# Swapping residues in an antibody Fv against a bacterial DUF1330 protein

The starting design was an antibody Fv modelled across helix, strand and loop residues of a bacterial DUF1330 domain-containing protein. All structures and changes in binding here were computed, with no measurement to confirm them. Numbering is sequential along each chain.

Target: MKAYIIGRAIVKDKDKSAQYMPLAKKANEKFGGKYLARGGKYITKEGQEFDRNVIIEFPSFEKAKAAYESEEYKKALSILDDGMERLLVIVEGTE

Starting design: VH: EVQLVQSGAEVKKPGESLRISCKGSGYTDIGAKISWVRQMPGKGLEWMGRINIEFSIINYSPSFQGHVTLSADKSISTAYLQWSSLKASDTAIYYCARSTQRFFSAFQSWGQGTLVTVSS VL: DIQMTQSPSSLSASVGDRVTITCRASQSVKRFVNWYQQKPGKAPKLLIYAANIRYSGVPSRFSGRLSGTDFTLTISSLQPEDFATYYCQQRGSSRTTFGQGTKVEIK

Heavy CDR-H2 rested on the target's helical Lys74, Leu77 and Ser78, while heavy Lys33 and Arg50 formed salt bridges with target Asp81 and Asp82. CDR-H3 met the target strand from Met84 to Leu87. The light chain covered target Ile10 to Lys12 and reached Gln48 and Asp51.

## Round 1: heavy Q101L

Heavy Gln101, in CDR-H3, hydrogen-bonded to the backbone of target Met84 and Arg86. Swapping it for leucine reduced predicted binding. Leucine only grazed target Tyr68 and Arg86, and probably suffered because its side chain cannot hydrogen-bond to a strand.

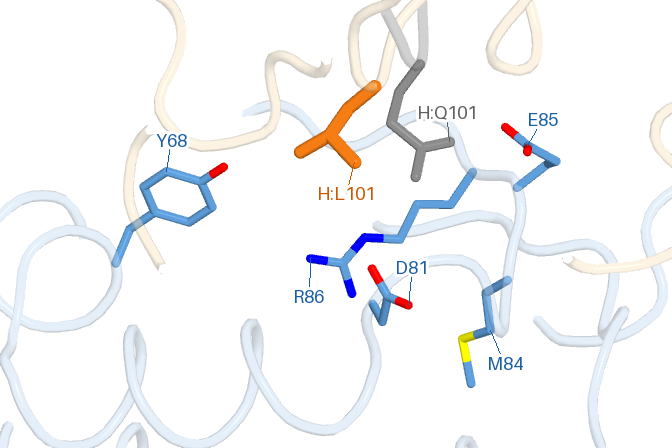
Heavy Q101L near target Met84 and Arg86, with the old side chain gray, the new one orange and target residues blue. Each close-up shows one of several predicted models, with close polar atoms joined by dashes; the discussion ignores those that don't recur across predictions.

## Round 2: heavy K33R + heavy Q101L + light G92F

Heavy Lys33 paired with target Asp81, heavy Gln101 held the strand backbone, and light Gly92 brushed target Lys12. The result was a predicted loss. Arg33 kept the salt bridge and added a bond to Asp81's backbone, and Phe92 packed against Lys12. Leu101 again lacked the glutamine's bonds, making it the likely culprit.

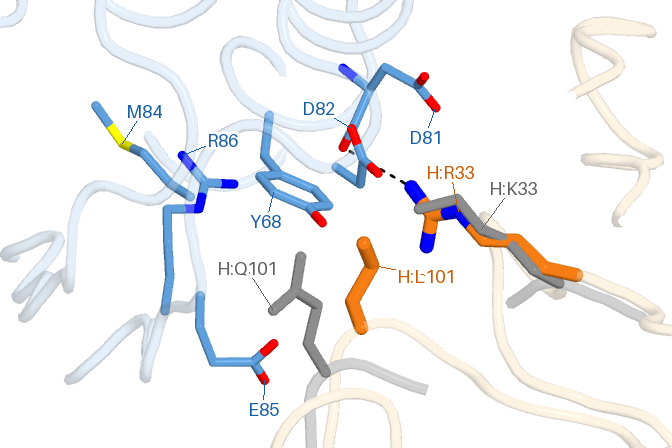
Heavy Q101L and K33R beside target Asp81, Met84 and Arg86.

## Round 3: light R31Q + light G92F

Light Arg31, in CDR-L1, lay against target Gln48, and light Gly92 hardly reached Lys12. Predicted binding was essentially unchanged. Gln31 made only glancing contacts, while Phe92 covered Lys12. Either both swaps mattered little or their effects cancelled.

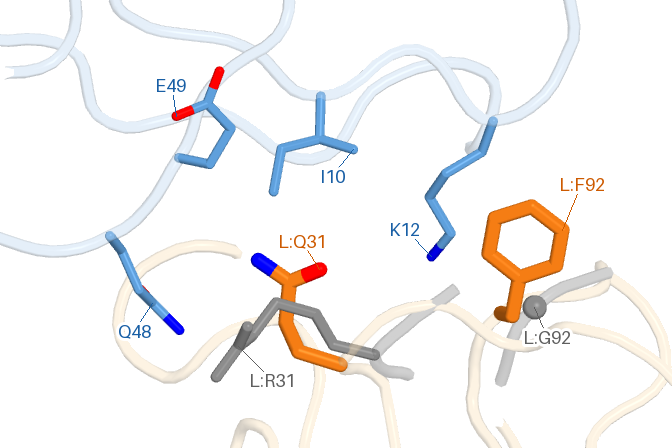
Light R31Q and G92F with target Lys12 and Gln48.

## Round 4: heavy G31N + light G92F

Heavy Gly31, in CDR-H1, had no stable contact, and light Gly92 skimmed target Lys12. Together the swaps left predicted binding about level. Asn31 hydrogen-bonded to target Tyr68 and Phe92 packed on Lys12, but heavy Lys33 lost its salt bridge, possibly offsetting them.

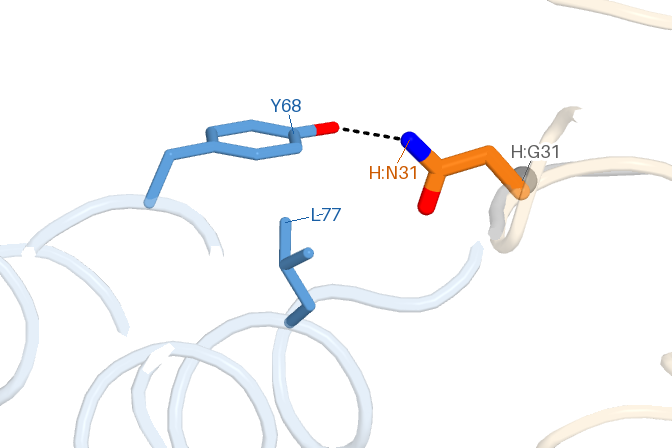
Heavy G31N near target Tyr68 and Leu77.

## Round 5: light F32N + light G92I

Light Phe32 nestled against target Ile10, Lys12 and Glu85, while light Gly92 just reached Lys12. Predicted binding was reduced. Ile92 leaned on Lys12, but Asn32 scarcely met Ile10 and Glu85. A small amide probably could not replace the ring's broad surface, although neither swap was tested alone.

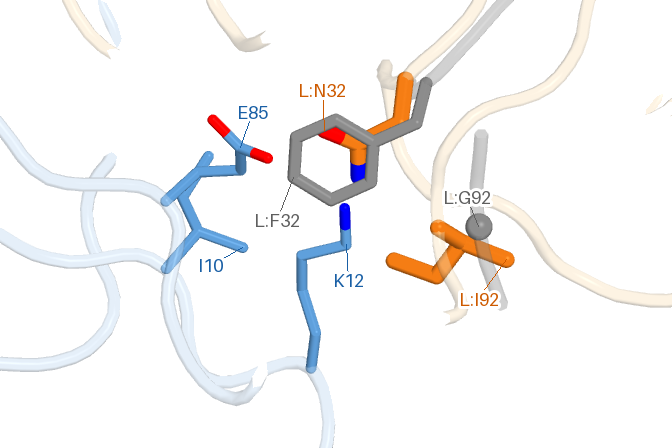
Light F32N and G92I with target Ile10, Lys12 and Glu85.

## Round 6: heavy F55N + heavy S105N

Heavy Phe55 covered target Lys74, Leu77 and Ser78, and heavy Ser105 hydrogen-bonded to Glu85. A large predicted loss followed. The complex could not be modelled confidently, so no new contacts can be described. Disturbing the helix and strand contacts together may have been too much.

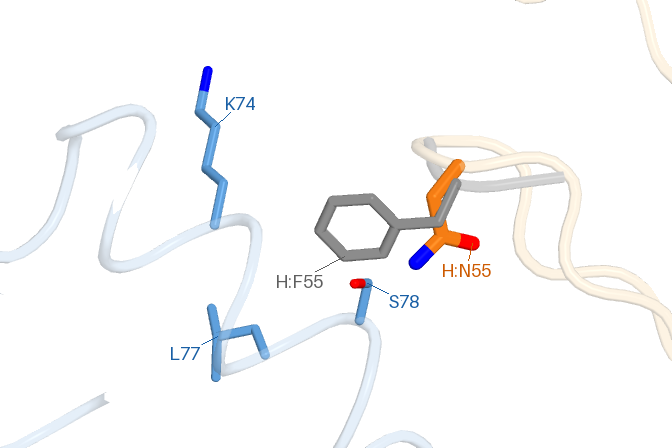
Heavy F55N, laid onto the earlier design's pose, with target Lys74, Leu77 and Ser78.

## Round 7: heavy G31N + light R91N

Heavy Gly31 had no steady partner. Light Arg91, in CDR-L3, bonded to target Lys12 through its backbone, with its positive charge near the lysine's. The pair gave a predicted gain and entered the working design.

Asn91 kept the backbone bond without the like charge, plausibly relieving repulsion. Asn31 lightly touched target Tyr68 and Leu77, heavy Ile30 gained packing on Tyr68, and heavy Lys33 lost its salt bridge.

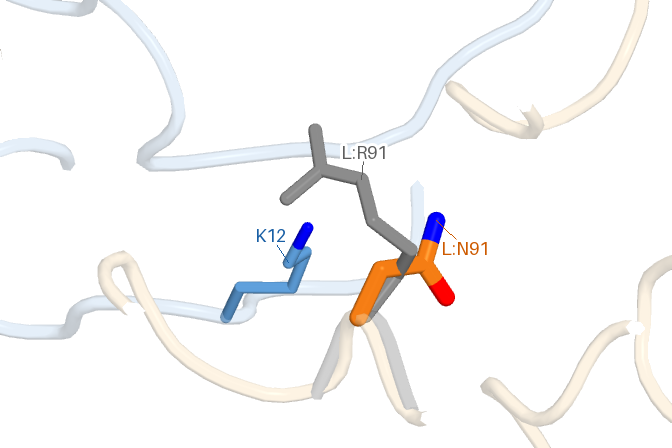
Light R91N beside target Lys12.

## Round 8: heavy E54Y + light R54L + light G92F

Heavy Glu54 grazed target Lys74, light Arg54 in CDR-L2 had no stable contact, and light Gly92 brushed Lys12. Predicted binding improved, and all three swaps were carried forward.

Tyr54 both packed against Lys74 and hydrogen-bonded to it, Phe92 lay on Lys12, and Leu54 stayed clear of the target. Aromatic rings can cover a lysine's hydrocarbon stem, which may explain the gain, but no single swap can be credited.

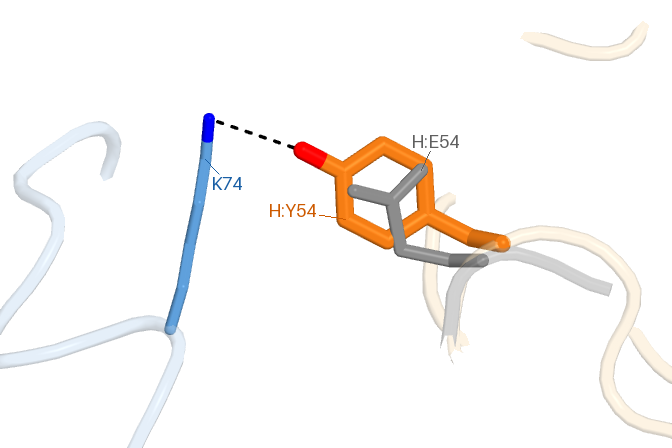
Heavy E54Y beside target Lys74.

## Round 9: light F32Y

Light Phe32 sat against target Ile10, Lys12 and Glu85. Adding a hydroxyl sharply reduced predicted binding. Tyr32 kept Ile10 and bonded to target Gln48, but left Lys12 and Glu85. Light Phe92 also lost Lys12, light Lys30 its bond to Val11, and heavy Ser105 its backbone bond to Glu85. Accommodating the hydroxyl seems to have shifted the surrounding interface.

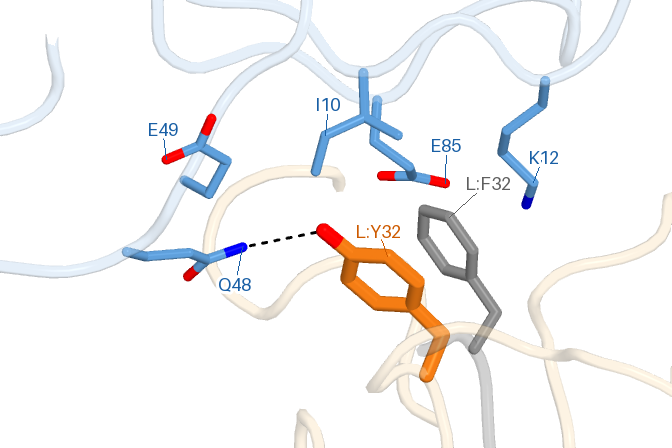
Light F32Y among target Ile10, Lys12, Gln48 and Glu85.

## Round 10: heavy F55W + heavy Q101R

Heavy Phe55 spanned target Lys74, Leu77 and Ser78, while heavy Gln101 packed on Arg86 and bonded to its backbone. Enlarging both brought a predicted loss. Trp55 missed Leu77, and Arg101 bonded to the backbone of Leu77 and Asp81 instead of Arg86. Heavy Tyr54 and Ile30 lost helix contacts, suggesting that the extra bulk disturbed the fit.

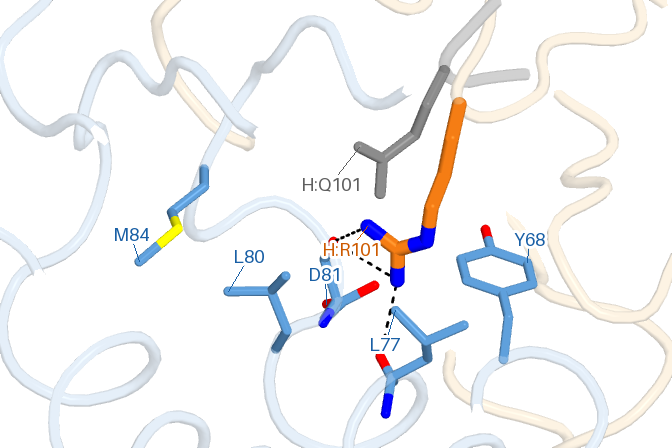
Heavy Q101R near target Leu77, Asp81 and Met84, with the old binder laid onto the new pose.

## Round 11: light N91S

Light Asn91 bonded through its backbone to target Lys12. With serine, predicted binding fell. That bond survived, so the contacts do not explain the loss.

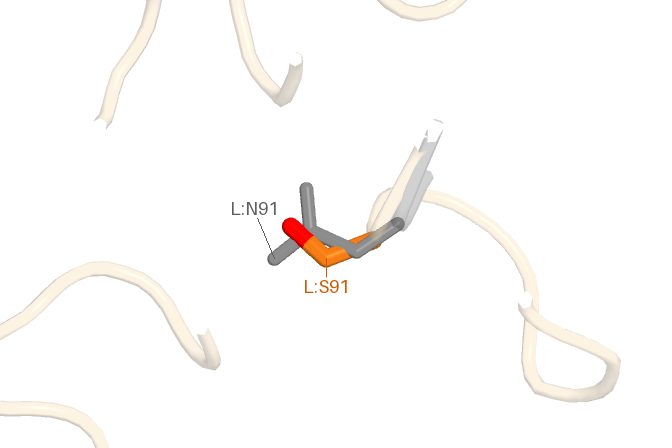
Light N91S, with no target residue close enough to draw.

## Round 12: light N91R

This swap returned light Asn91, backbone-bonded to target Lys12, to the original arginine. It produced a predicted loss. The bond remained, but the positive charge was back beside Lys12, supporting the idea that removing it had helped in round 7.

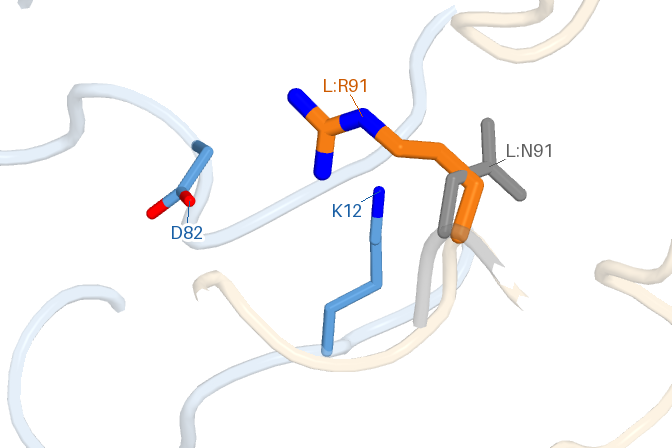
Light N91R with target Lys12 and Asp82.

## Round 13: light N91D

Aspartate replaced light Asn91, whose contact was the backbone bond to target Lys12. Predicted binding was reduced. Asp91 kept that bond but formed no salt bridge. Charge alone cannot explain this position, since positive, negative and small neutral replacements all trailed asparagine. Its amide may support the loop's shape.

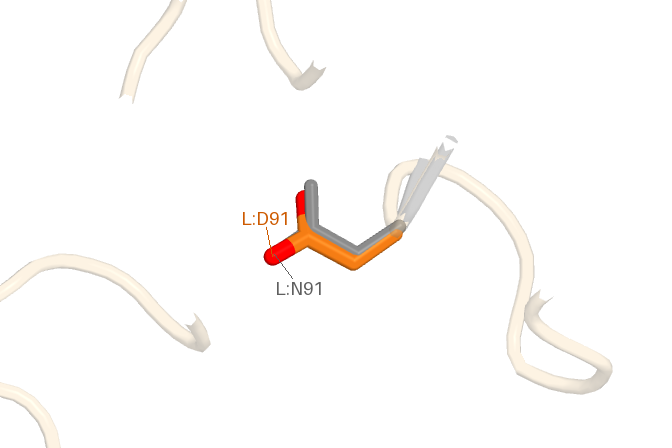
Light N91D, with no target residue near enough to show.

## Round 14: heavy F55V + heavy N59Y + heavy T100S

Heavy Phe55 covered the target helix, while heavy Asn59 and Thr100 skimmed target Asp81 and Glu85, respectively. The combination gave a predicted loss. Val55 only grazed Lys74, Tyr59 and Ser100 had no steady contacts, and heavy Tyr54 lost its hydrogen bond. New bonds to target Asp81 and Asp82 elsewhere apparently could not make up for the thinner helix packing.

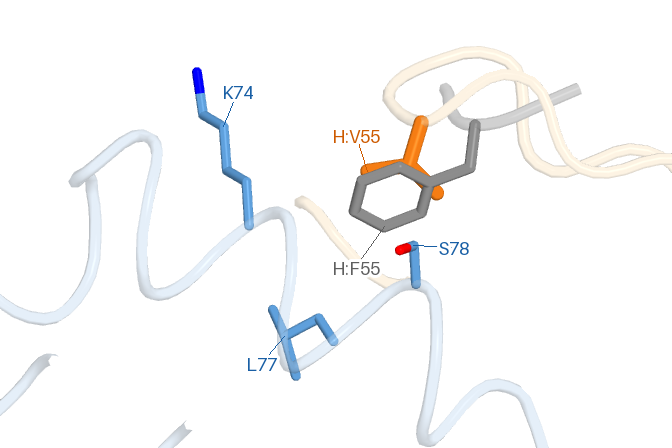
Heavy F55V with target Lys74, Leu77 and Ser78.

## Round 15: heavy K33R + light F92Y

Heavy Lys33 now barely reached target Asp81, and light Phe92 rested on Lys12. Predicted binding hardly moved. Arg33 restored the salt bridge and bonded to Asp81's backbone, while Tyr92 packed as phenylalanine had. The added polar bonds may have only repaid the cost of displacing water.

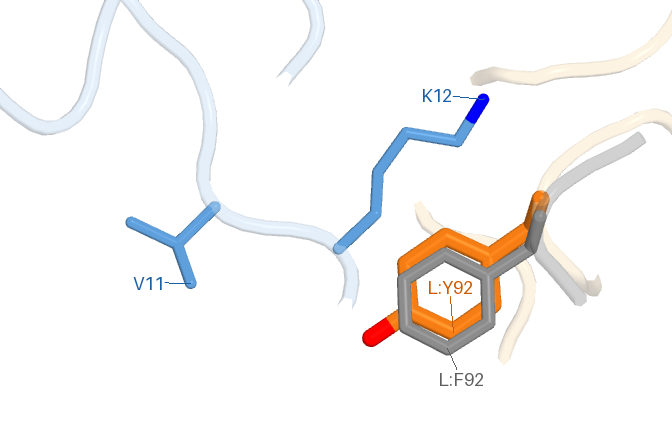
Light F92Y beside target Val11 and Lys12.

## Round 16: heavy F103L + light R31N + light F92G

Heavy Phe103 had no stable target contact, light Arg31 lay on Gln48, and light Phe92 covered Lys12. These swaps reduced predicted binding. Leu103 remained out of contact and Asn31 bonded to Gln48, but Gly92 scarcely touched Lys12. Heavy Ile57 and Phe104 also lost packing on target Asp81 and Phe50. Reduced packing is a plausible cause, though the swaps cannot be separated.

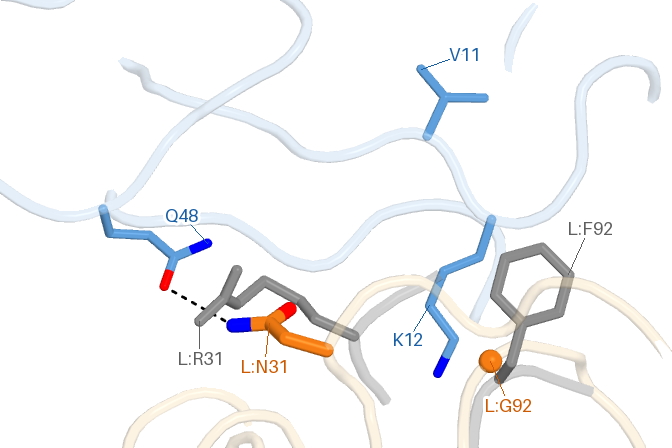
Light R31N and F92G with target Val11, Lys12 and Gln48.

## Round 17: light R31S

Light Arg31 leaned against target Gln48. Shortening it to serine left predicted binding about the same. Ser31 had no steady contact, so the arginine's packing probably contributed little.

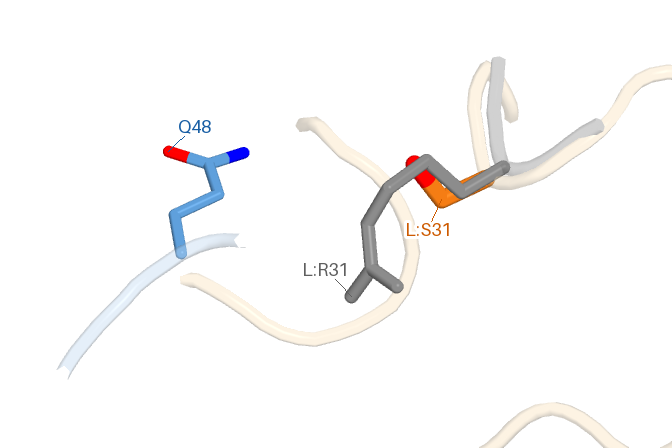
Light R31S near target Gln48.

## Round 18: heavy I53P

Heavy Ile53, in CDR-H2, made no stable target contact. Proline brought a predicted gain and was kept. It made no stable contact either, so any explanation is indirect. Proline restricts the backbone and may have steadied the loop carrying heavy Tyr54 and Phe55.

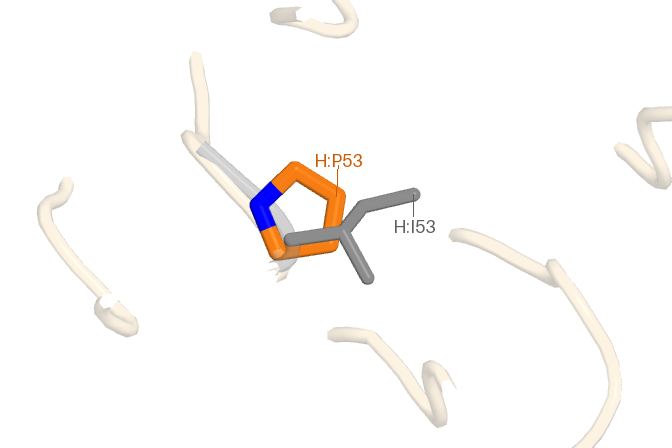
Heavy I53P, with no target residue within drawing range.

## What this target wants from a binder

The best design carried heavy G31N + I53P + E54Y and light R54L + R91N + G92F. Its predicted binding was greatly improved over the start, and its interface was confidently modelled.

Final design: VH: EVQLVQSGAEVKKPGESLRISCKGSGYTDINAKISWVRQMPGKGLEWMGRINPYFSIINYSPSFQGHVTLSADKSISTAYLQWSSLKASDTAIYYCARSTQRFFSAFQSWGQGTLVTVSS VL: DIQMTQSPSSLSASVGDRVTITCRASQSVKRFVNWYQQKPGKAPKLLIYAANILYSGVPSRFSGRLSGTDFTLTISSLQPEDFATYYCQQNFSSRTTFGQGTKVEIK

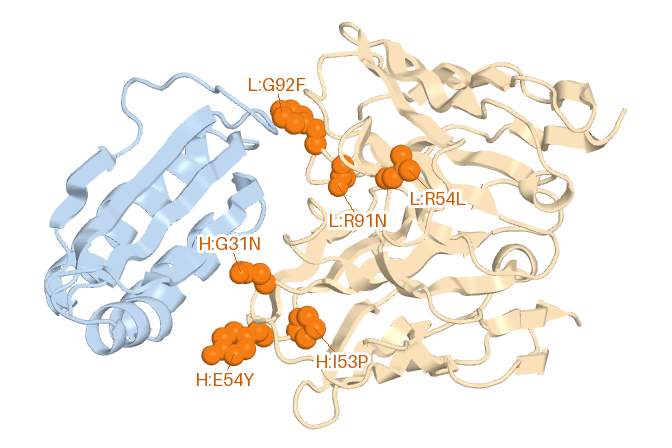
The final complex, with the target pale blue, the binder pale orange and side chains differing from the start as orange spheres.

The predictions favored aromatic cover on both sides of the site. Heavy Tyr54 and Phe55, flanked by Ile30 and Ile57 and preceded by Pro53, covered the target helix around Lys74, Leu77 and Ser78. Light Phe32 met target Ile10, Lys12 and Glu85, while light 92 accepted phenylalanine or tyrosine against Lys12, with asparagine preferred at light 91.

Between these patches, the models favored polar side chains: heavy Gln101 for the backbone of target Arg86 and heavy Ser105 for Glu85. Heavy Phe104's packing and the salt bridges from heavy Arg50 to target Asp82 and light Lys30 to Asp51 were present in the final design, but were never tested directly.

The predictions argued against a hydroxyl on light Phe32, leucine at heavy 101 and arginine at light 91 beside target Lys12. Every variant replacing heavy Phe55 also fared worse, though always alongside other swaps. Light 31 tolerated a much smaller side chain, and extra polar contacts alone did not reliably improve predicted binding.